# Side-chain choices in a minibinder against 5'-deoxynucleotidase

The surface this binder covers on 5'-deoxynucleotidase is built from helices and their connecting loops. It offers hydrophobic side chains and exposed backbone, bordered by charged residues. Nothing here has been tested at the bench: the structures and all effects on binding are computed predictions.

Target sequence: MKAGDLIEFVEEIGKLKLIPRTGWRFHGIEAPESVADHSYRVALLAMVLGDMLLRRGVKLDMERLLRMAILHEIPEAKIGDVPFPAFRYLAEEIKEKAEREAVKSMTSKLEDLGEKYLELWTEFEERGSLEAKVIRAADKLELMIQVYEYEKIGYRNLDRFWVNPWNRRDFDVHPIVNELMKALEEKRKEIFKLERERGER

Starting binder, 76 residues: SKEEGEQIIALWRAISGAVLEAFDLGRLDVDPARRRRIIERYAERILSEPEFQVYSEDLLKRLLSLALYGVDFDDQ

Backbone model:
Amino acid sequence: MKAGDLIEFVEEIGKLKLIPRTGWRFHGIEAPESVADHSYRVALLAMVLGDMLLRRGVKLDMERLLRMAILHEIPEAKIGDVPFPAFRYLAEEIKEKAEREAVKSMTSKLEDLGEKYLELWTEFEERGSLEAKVIRAADKLELMIQVYEYEKIGYRNLDRFWVNPWNRRDFDVHPIVNELMKALEEKRKEIFKLERERGER
Amino acid sequence: SKEEGEQIIALWRAISGAVLEAFDLGRLDVDPARRRRIIERYAERILSEPEFQVYSEDLLKRLLSLALYGVDFDDQ
Repeated sequence: MKAGDLIEFVEEIGKLKLIPRTGWRFHGIEAPESVADHSYRVALLAMVLGDMLLRRGVKLDMERLLRMAILHEIPEAKIGDVPFPAFRYLAEEIKEKAEREAVKSMTSKLEDLGEKYLELWTEFEERGSLEAKVIRAADKLELMIQVYEYEKIGYRNLDRFWVNPWNRRDFDVHPIVNELMKALEEKRKEIFKLERERGER
Repeated sequence: SKEEGEQIIALWRAISGAVLEAFDLGRLDVDPARRRRIIERYAERILSEPEFQVYSEDLLKRLLSLALYGVDFDDQ
């Protein structure tokens, strides 16, 4: 494994800083966060959730959790982040194949390290371990926090995110996730309460 | 194989590009009667590139119908 191969890998991952979270455009947000912005906060939330679970006596591998969280969005560097507005089953299968092949390609020159990174990403993708499930919950929670933050700065017509059950499907990993979601919903209510009191839009 | 992996990535990017273009041009929220022609147009454009001619037109139409509209092409 050459030092240049490591640099190429890091360079490819760096493309995440240039890839927008395109789904926000479908809701009138023209300069949305990047995939890298989202991925960083998912990793932070996964760490916080992991720490909360450990304090409550749940056994998990924090190192594996954090490494997996850092790696979970890397296929987007090759395939982009374009949600299907009318998403359904066959398109999901093609996306999953493309993601897997992208990760295999990106890690292919890293020898044993590449095999380890592919293993970690595959564990995340398969959703079987507690660590993978915590990251899935963190991913959905990060999305909802971002929706709240867009609403806080004046964006509207985002109600569908709050009622869509897909955005909460991974929250059964531990009750703390629903507690956090309820706290977020209370903060959201304050936005619209203040808006009504001011007689504003 | 590596070639098959690169082909799957290219296919996904082509379909994703069609979804983004259709959104930008107002083609996602259209009457069902117009969907078939839009799907056929994107399938033809993808097939115009040599790298995608290994795929059948029927496969591309099904993938595009699901990606753009969430319905099976043959059920329209």

The binder's first helix supplies most of the starting interface. Its Ile8, Ile9 and Trp12 cover a patch around target Ile79 and Ala98, while its Phe23 and Asp24 reach target Arg25. Helix 3 lies alongside, touching target Phe84, Leu90 and Ile94. Each variant is made from, and compared with, the best design so far, called the baseline. All mutations are in the binder.

## 1. Trp12→Leu

Trp12→Leu leaves predicted affinity about the same. In helix 1, the tryptophan hydrogen-bonds to the backbone of target Ile79 and contacts target Ile79, Phe84, Ile94, Lys95 and Ala98. Leucine cannot form that bond and settles against target Ile79, Val82 and Phe87. As the binder moves, its Ser16 bonds to the same residue's backbone, which may compensate, though its Asp24 loses a salt bridge to target Arg25. The starting design remains the baseline.

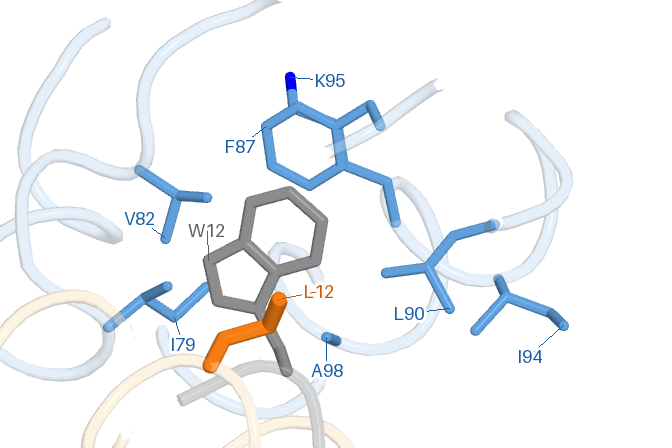
Trp12→Leu, with the old side chain in gray, the new one in orange and target residues, including Ile79, Val82 and Phe87, in blue. The close-ups each come from a single predicted structure, whose polar contacts are dashed; the text goes by what most predictions agree on, which may be fewer bonds.

## 2. Ser16→Arg

Predicted affinity is far lower with Ser16→Arg. The serine, one turn along helix 1 from position 12, rests against target Val82. The arginine variant cannot be placed reliably on the target, so there are no new contacts to inspect. A long, charged side chain probably lacks room where the helix runs close to this target loop. Serine stays.

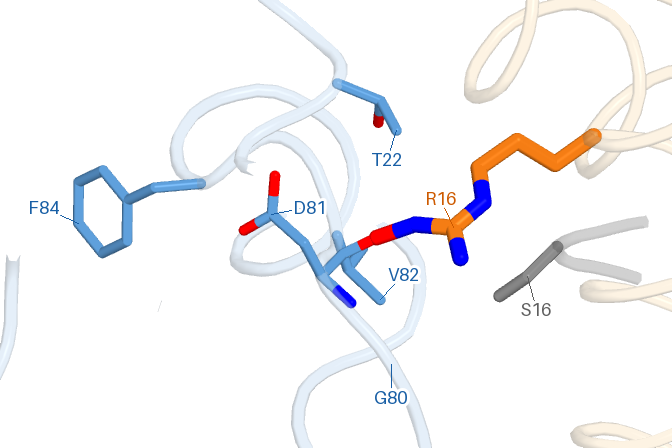
Ser16→Arg beside target Gly80, Asp81 and Val82.

## 3. Glu3→Arg and Trp12→Leu

Together, Glu3→Arg and Trp12→Leu give higher predicted affinity. Position 3, early in helix 1, has no lasting contact with the target in either form. The binder repositions so that Leu12 meets target Ile79, Val82, Phe84 and Ala98, a suitably hydrophobic setting. Binder Ser16 leaves target Val82 for Gly80 and hydrogen-bonds to the target's Ile79 backbone.

Leu12 alone is neutral in variant 1, so the gain seems to involve Arg3 or the pairing, though the contacts do not show how. Both mutations enter the baseline.

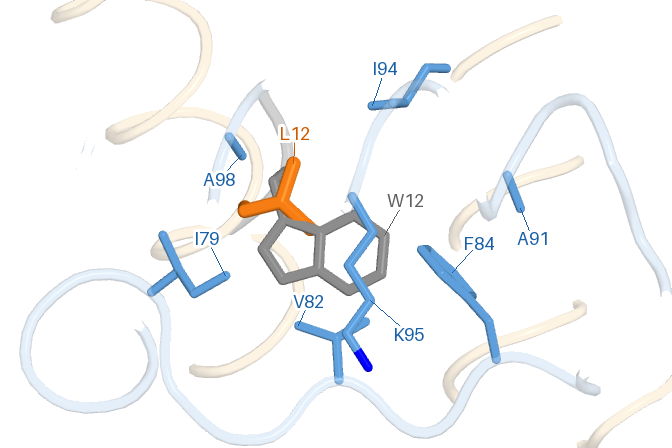
Trp12→Leu among target Ile79, Val82, Phe84 and Ala98.

## 4. Arg13→His and Leu59→Gln

Combining Arg13→His with Leu59→Gln makes predicted affinity much lower. Arg13 in helix 1 hydrogen-bonds to the backbone of target Lys78, whereas histidine lies against target Ile79, linked backbone to backbone. In helix 3, position 59 only grazes the target before and after. The binder also moves, and its Leu12 loses target Phe84 and Ala98. Losing arginine's reach is a plausible cause, but the mutations are not tested separately. Neither is kept.

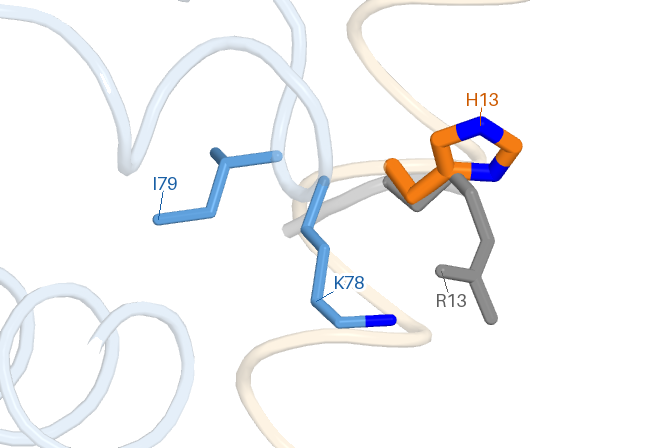
Arg13→His next to target Lys78 and Ile79.

## 5. Phe23→Tyr and Leu66→Lys

The variant with Phe23→Tyr and Leu66→Lys has lower predicted affinity. Late in helix 1, Phe23 lies against target Arg25 and Glu30; tyrosine instead contacts target Phe26 and hydrogen-bonds to its backbone. In helix 3, Leu66 touches target Phe84, Pro85 and Arg88, while lysine meets target Leu90. The rearranged binder loses its Ser16 bond to target Ile79. The new hydrogen bond apparently does not repay these losses, for which either mutation could be responsible. The baseline stands.

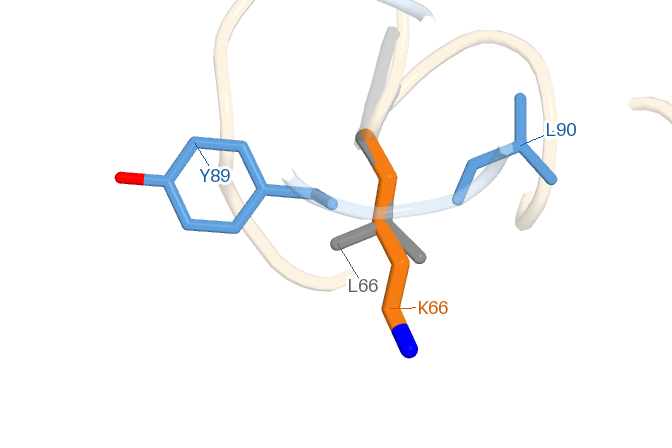
Leu66→Lys near target Tyr89 and Leu90, with the old binder overlaid on the new pose.

## 6. Leu68→Phe and Asp72→Ile

Leu68→Phe plus Asp72→Ile lowers predicted affinity. Leu68 in helix 3 skims target Phe26, and Asp72 in the following loop skims target Arg88. Neither replacement finds a stable partner, so the added hydrophobic surface seems to go unused. The effect may be indirect: the binder sits differently, its Leu12 exchanges target Val82 and Phe84 for Phe87, and its Ser16 hydrogen bond disappears. Both mutations are dropped.

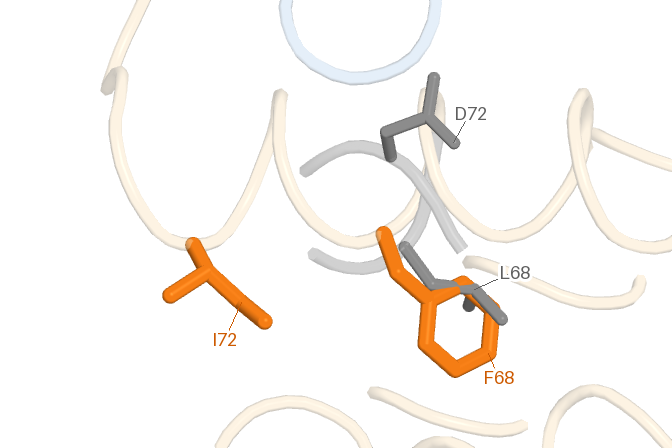
Leu68→Phe and Asp72→Ile, with the old binder overlaid on the new pose and no target residue near enough to draw.

## 7. Ile8→Ala

Predicted affinity is higher after Ile8→Ala. Despite its size, alanine touches the same target residues as isoleucine: Ile94, Lys97 and Ala98. Nearby, binder Glu4 gains a salt bridge to target Lys97 and binder Ile9 reaches target Ala98. A small, helix-favoring residue may let helix 1 seat more comfortably. That appears to outweigh some lost packing elsewhere and the approach of binder Glu6 to the like-charged target Glu101. Ala8 joins the baseline.

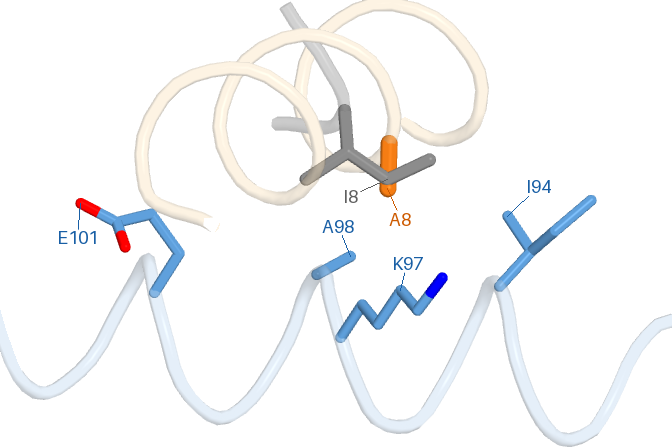
Ile8→Ala facing target Ile94, Lys97 and Ala98.

## 8. Leu12→Trp and Ser16→Asn

With Leu12→Trp and Ser16→Asn, predicted affinity is far lower. In the baseline, Leu12 nestles among target Ile79, Ile94, Lys95 and Ala98, and binder Ser16 bonds to the target's Ile79 backbone. The variant yields no trustworthy bound structure. Since tryptophan is tolerated in the starting design, suspicion falls on the larger residue at position 16, but this pair cannot settle the matter. Neither is carried forward.

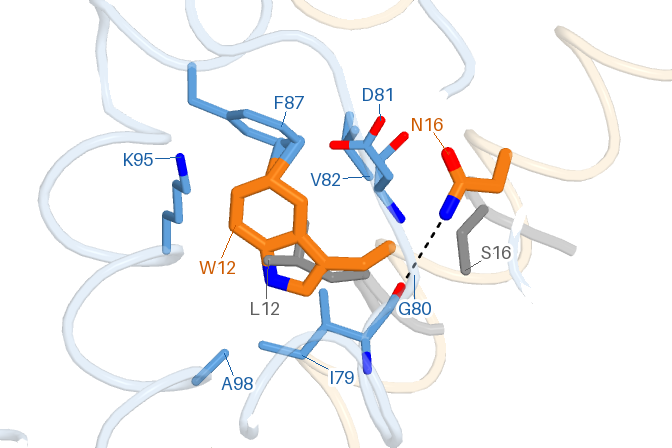
Leu12→Trp and Ser16→Asn with target Ile79, Gly80, Val82 and Ala98.

## 9. Glu6→Asp

Glu6→Asp results in lower predicted affinity. Both acids sit on helix 1 close to target Glu101, so shortening the side chain does not remove the like-charge pairing. Binder Lys2 gains a salt bridge to that glutamate, while binder Leu28 loses target Arg25. These mixed changes give no clear explanation, although aspartate's weaker helix preference could contribute. Glu6 is retained.

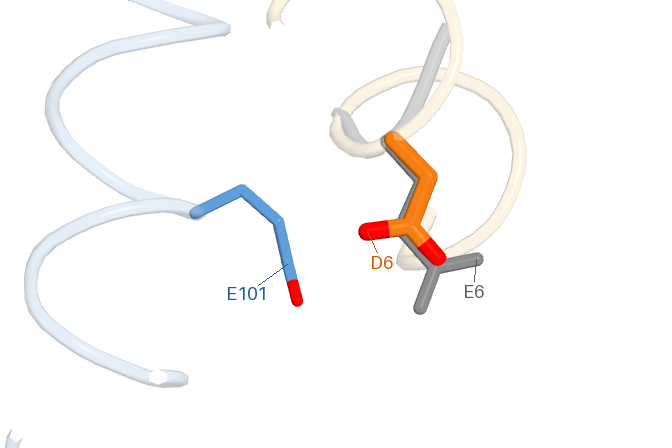
Glu6→Asp beside target Glu101.

## 10. Arg3→Glu

The reversal Arg3→Glu makes no appreciable difference to predicted affinity. Neither residue engages the target consistently. Arginine therefore seems dispensable in this background, which cautions against giving it sole credit for variant 3. The baseline keeps Arg3.

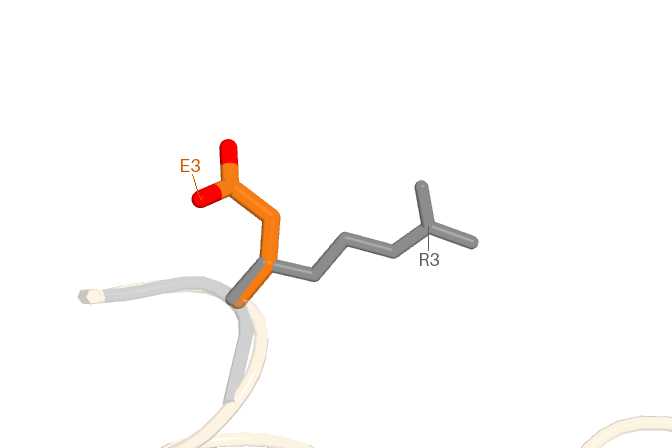
Arg3→Glu, with no target residue close enough to show.

## 11. Leu28→Arg

Predicted affinity holds roughly level with Leu28→Arg. This loop position switches from target Arg25 to Phe26. Binder Asp24 regains its salt bridge to target Arg25, and binder Phe23 trades target Glu30 for Thr22 and Phe26, while binder Val19 loses target Thr22. The gains and losses plausibly cancel, and Leu28 stays.

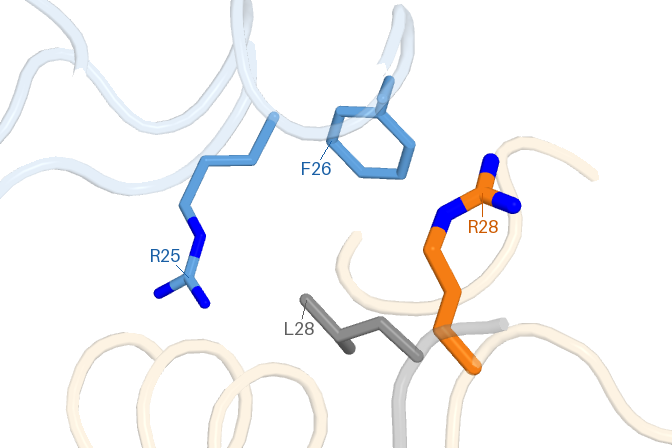
Leu28→Arg alongside target Arg25 and Phe26.

## 12. Leu63→Ile and Leu66→Arg

Leu63→Ile and Leu66→Arg, both in helix 3, send predicted affinity much lower. Position 63 keeps its contact with target Phe87, while position 66 moves from target Ala86 to Tyr89. Over in helix 1, Ser16 loses its hold on target Ile79 and Gly80. Either a β-branched residue within the helix or a charge in place of leucine could disturb how the binder seats. The pair is discarded.

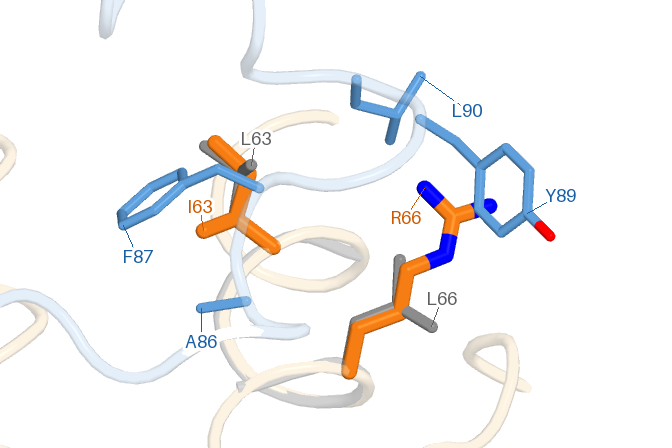
Leu63→Ile and Leu66→Arg near target Ala86, Phe87 and Tyr89, with the old binder overlaid on the new pose.

## 13. Ala67→Phe

Far lower predicted affinity follows Ala67→Phe. This helix 3 alanine hydrogen-bonds through its own backbone to target Arg25. With phenylalanine, no dependable binding arrangement emerges. A backbone contact suggests a close approach, with space for a methyl group but probably not a ring. Alanine remains.

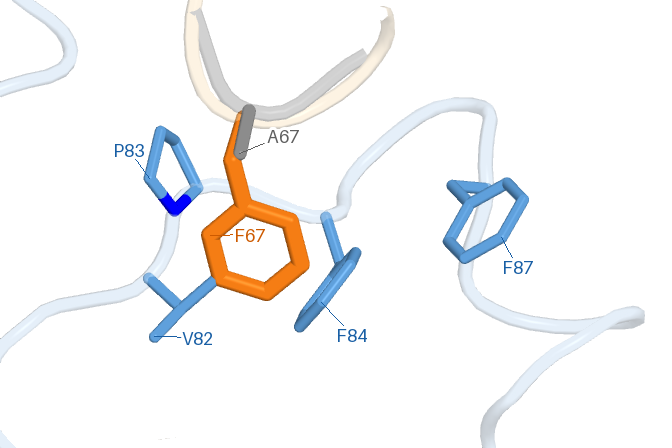
Ala67→Phe near target Val82, Pro83, Phe84 and Phe87, with the variant superimposed on the earlier design's pose.

## 14. Leu12→Phe

Leu12→Phe gives lower predicted affinity. Phenylalanine keeps target Ile79, Ile94 and Lys95 but exchanges Ala98 for Val82, and neighboring binder Leu11 loses target Ile94. Size alone is a poor explanation, since tryptophan and leucine perform alike in variant 1. This particular ring may fit less well, at least in the current baseline, which keeps Leu12.

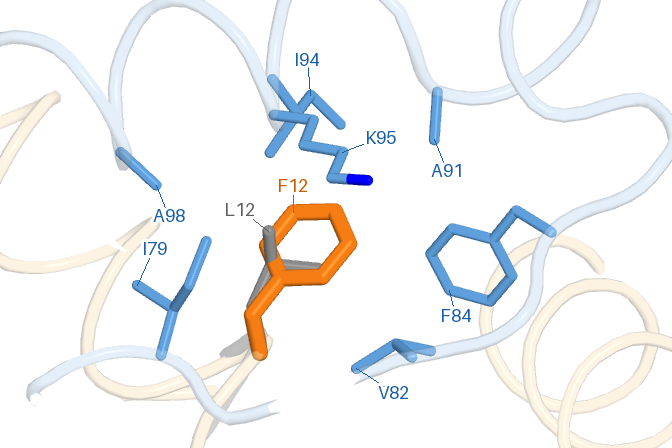
Leu12→Phe among target Ile79, Val82, Ile94 and Lys95.

## 15. Val19→Tyr

Predicted affinity is much lower for Val19→Tyr. Both side chains touch target Thr22, but contacts fail further back along helix 1. Binder Ser16 loses target Gly80 and its hydrogen bond to target Ile79, and binder Leu12 loses target Lys95. The bulky ring may prop the helix away from the surface. Val19 stays.

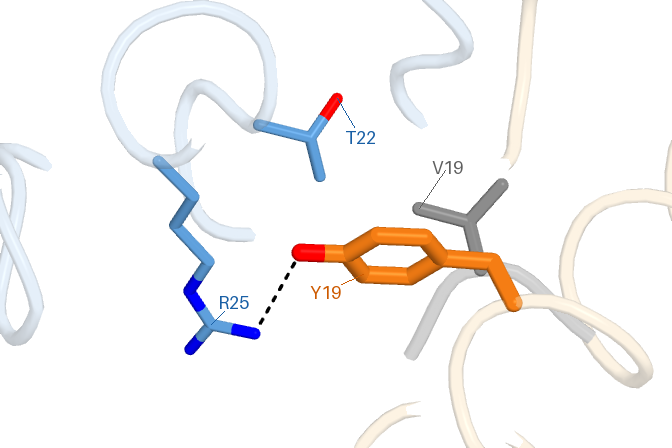
Val19→Tyr next to target Thr22 and Arg25.

## 16. Leu11→Lys and Leu66→Asp

Pairing Leu11→Lys with Leu66→Asp leaves predicted affinity far lower. Leu11 in helix 1 covers target Ile94, and Leu66 in helix 3 covers target Ala86. The variant's placement is too uncertain to assign contacts. Putting charges against nonpolar partners probably costs hydration with little return, though each mutation's share is unknown. Both leucines are kept.

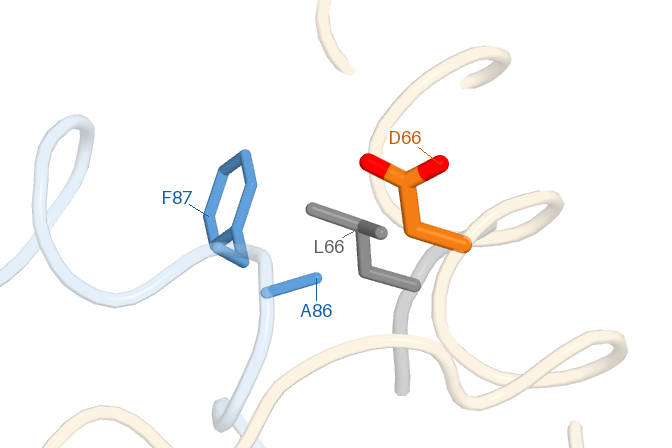
Leu66→Asp near target Ala86 and Phe87, with the variant superimposed on the earlier design's pose.

## 17. Phe52→Leu

Phe52→Leu brings higher predicted affinity. Neither side chain at this loop position maintains contact with the target, so the contacts do not explain the gain. An effect on the binder's own packing is possible. Leu52 is carried forward.

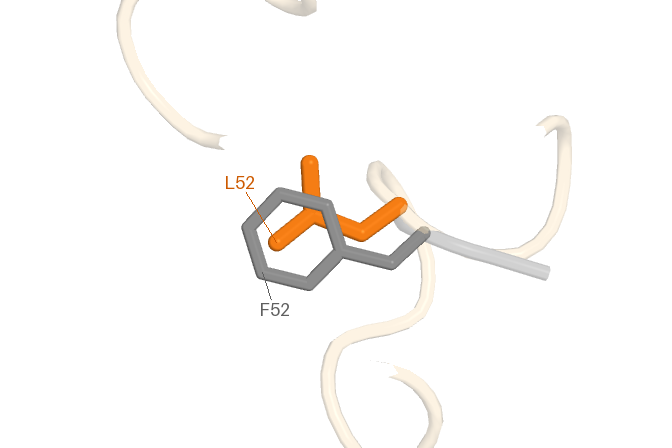
Phe52→Leu, with no target residue within drawing range.

## The best design and what the target wants

The best design of the series is variant 17, carrying Glu3→Arg, Ile8→Ala, Trp12→Leu and Phe52→Leu. Its predicted affinity is far higher than the starting design's, and its interface is modelled with confidence.

Final sequence: SKREGEQAIALLRAISGAVLEAFDLGRLDVDPARRRRIIERYAERILSEPELQVYSEDLLKRLLSLALYGVDFDDQ

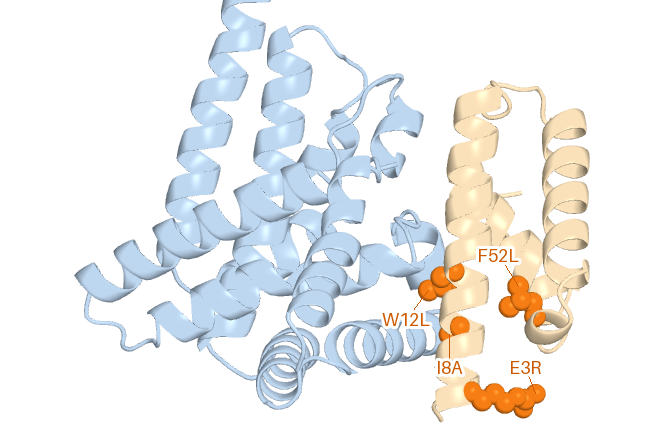
The whole final complex, with the target in pale blue, the binder in pale orange and side chains that differ from the start as orange spheres.

The predictions favor a closely seated first helix with compact hydrophobic side chains. Alanine is preferred to isoleucine at binder position 8, against target Ile94, Lys97 and Ala98. Leucine suits position 12, between target Ile79 and Ile94, and valine suits position 19, against target Thr22. Binder leucines 11, 63 and 66 extend the nonpolar cover over target Ile94, Ala86 and Leu90.

The favored designs also engage the target's exposed backbone, with binder Arg13 bonding to target Lys78 and binder Ser16 to target Ile79. Several variants with lower predicted affinity lose that serine bond. Toward the edges, binder Glu4 pairs with target Lys97, while binder Phe23 and the Ala67 backbone meet target Arg25.

The predictions argue most directly against bulky residues at binder positions 16, 19 and 67. Charge at position 66 also looks unfavorable, although every such variant carries a second mutation. Overall, they favor small side chains where the binder runs close to the target, leucines over the hydrophobic patches, and intact hydrogen bonds to the target's backbone.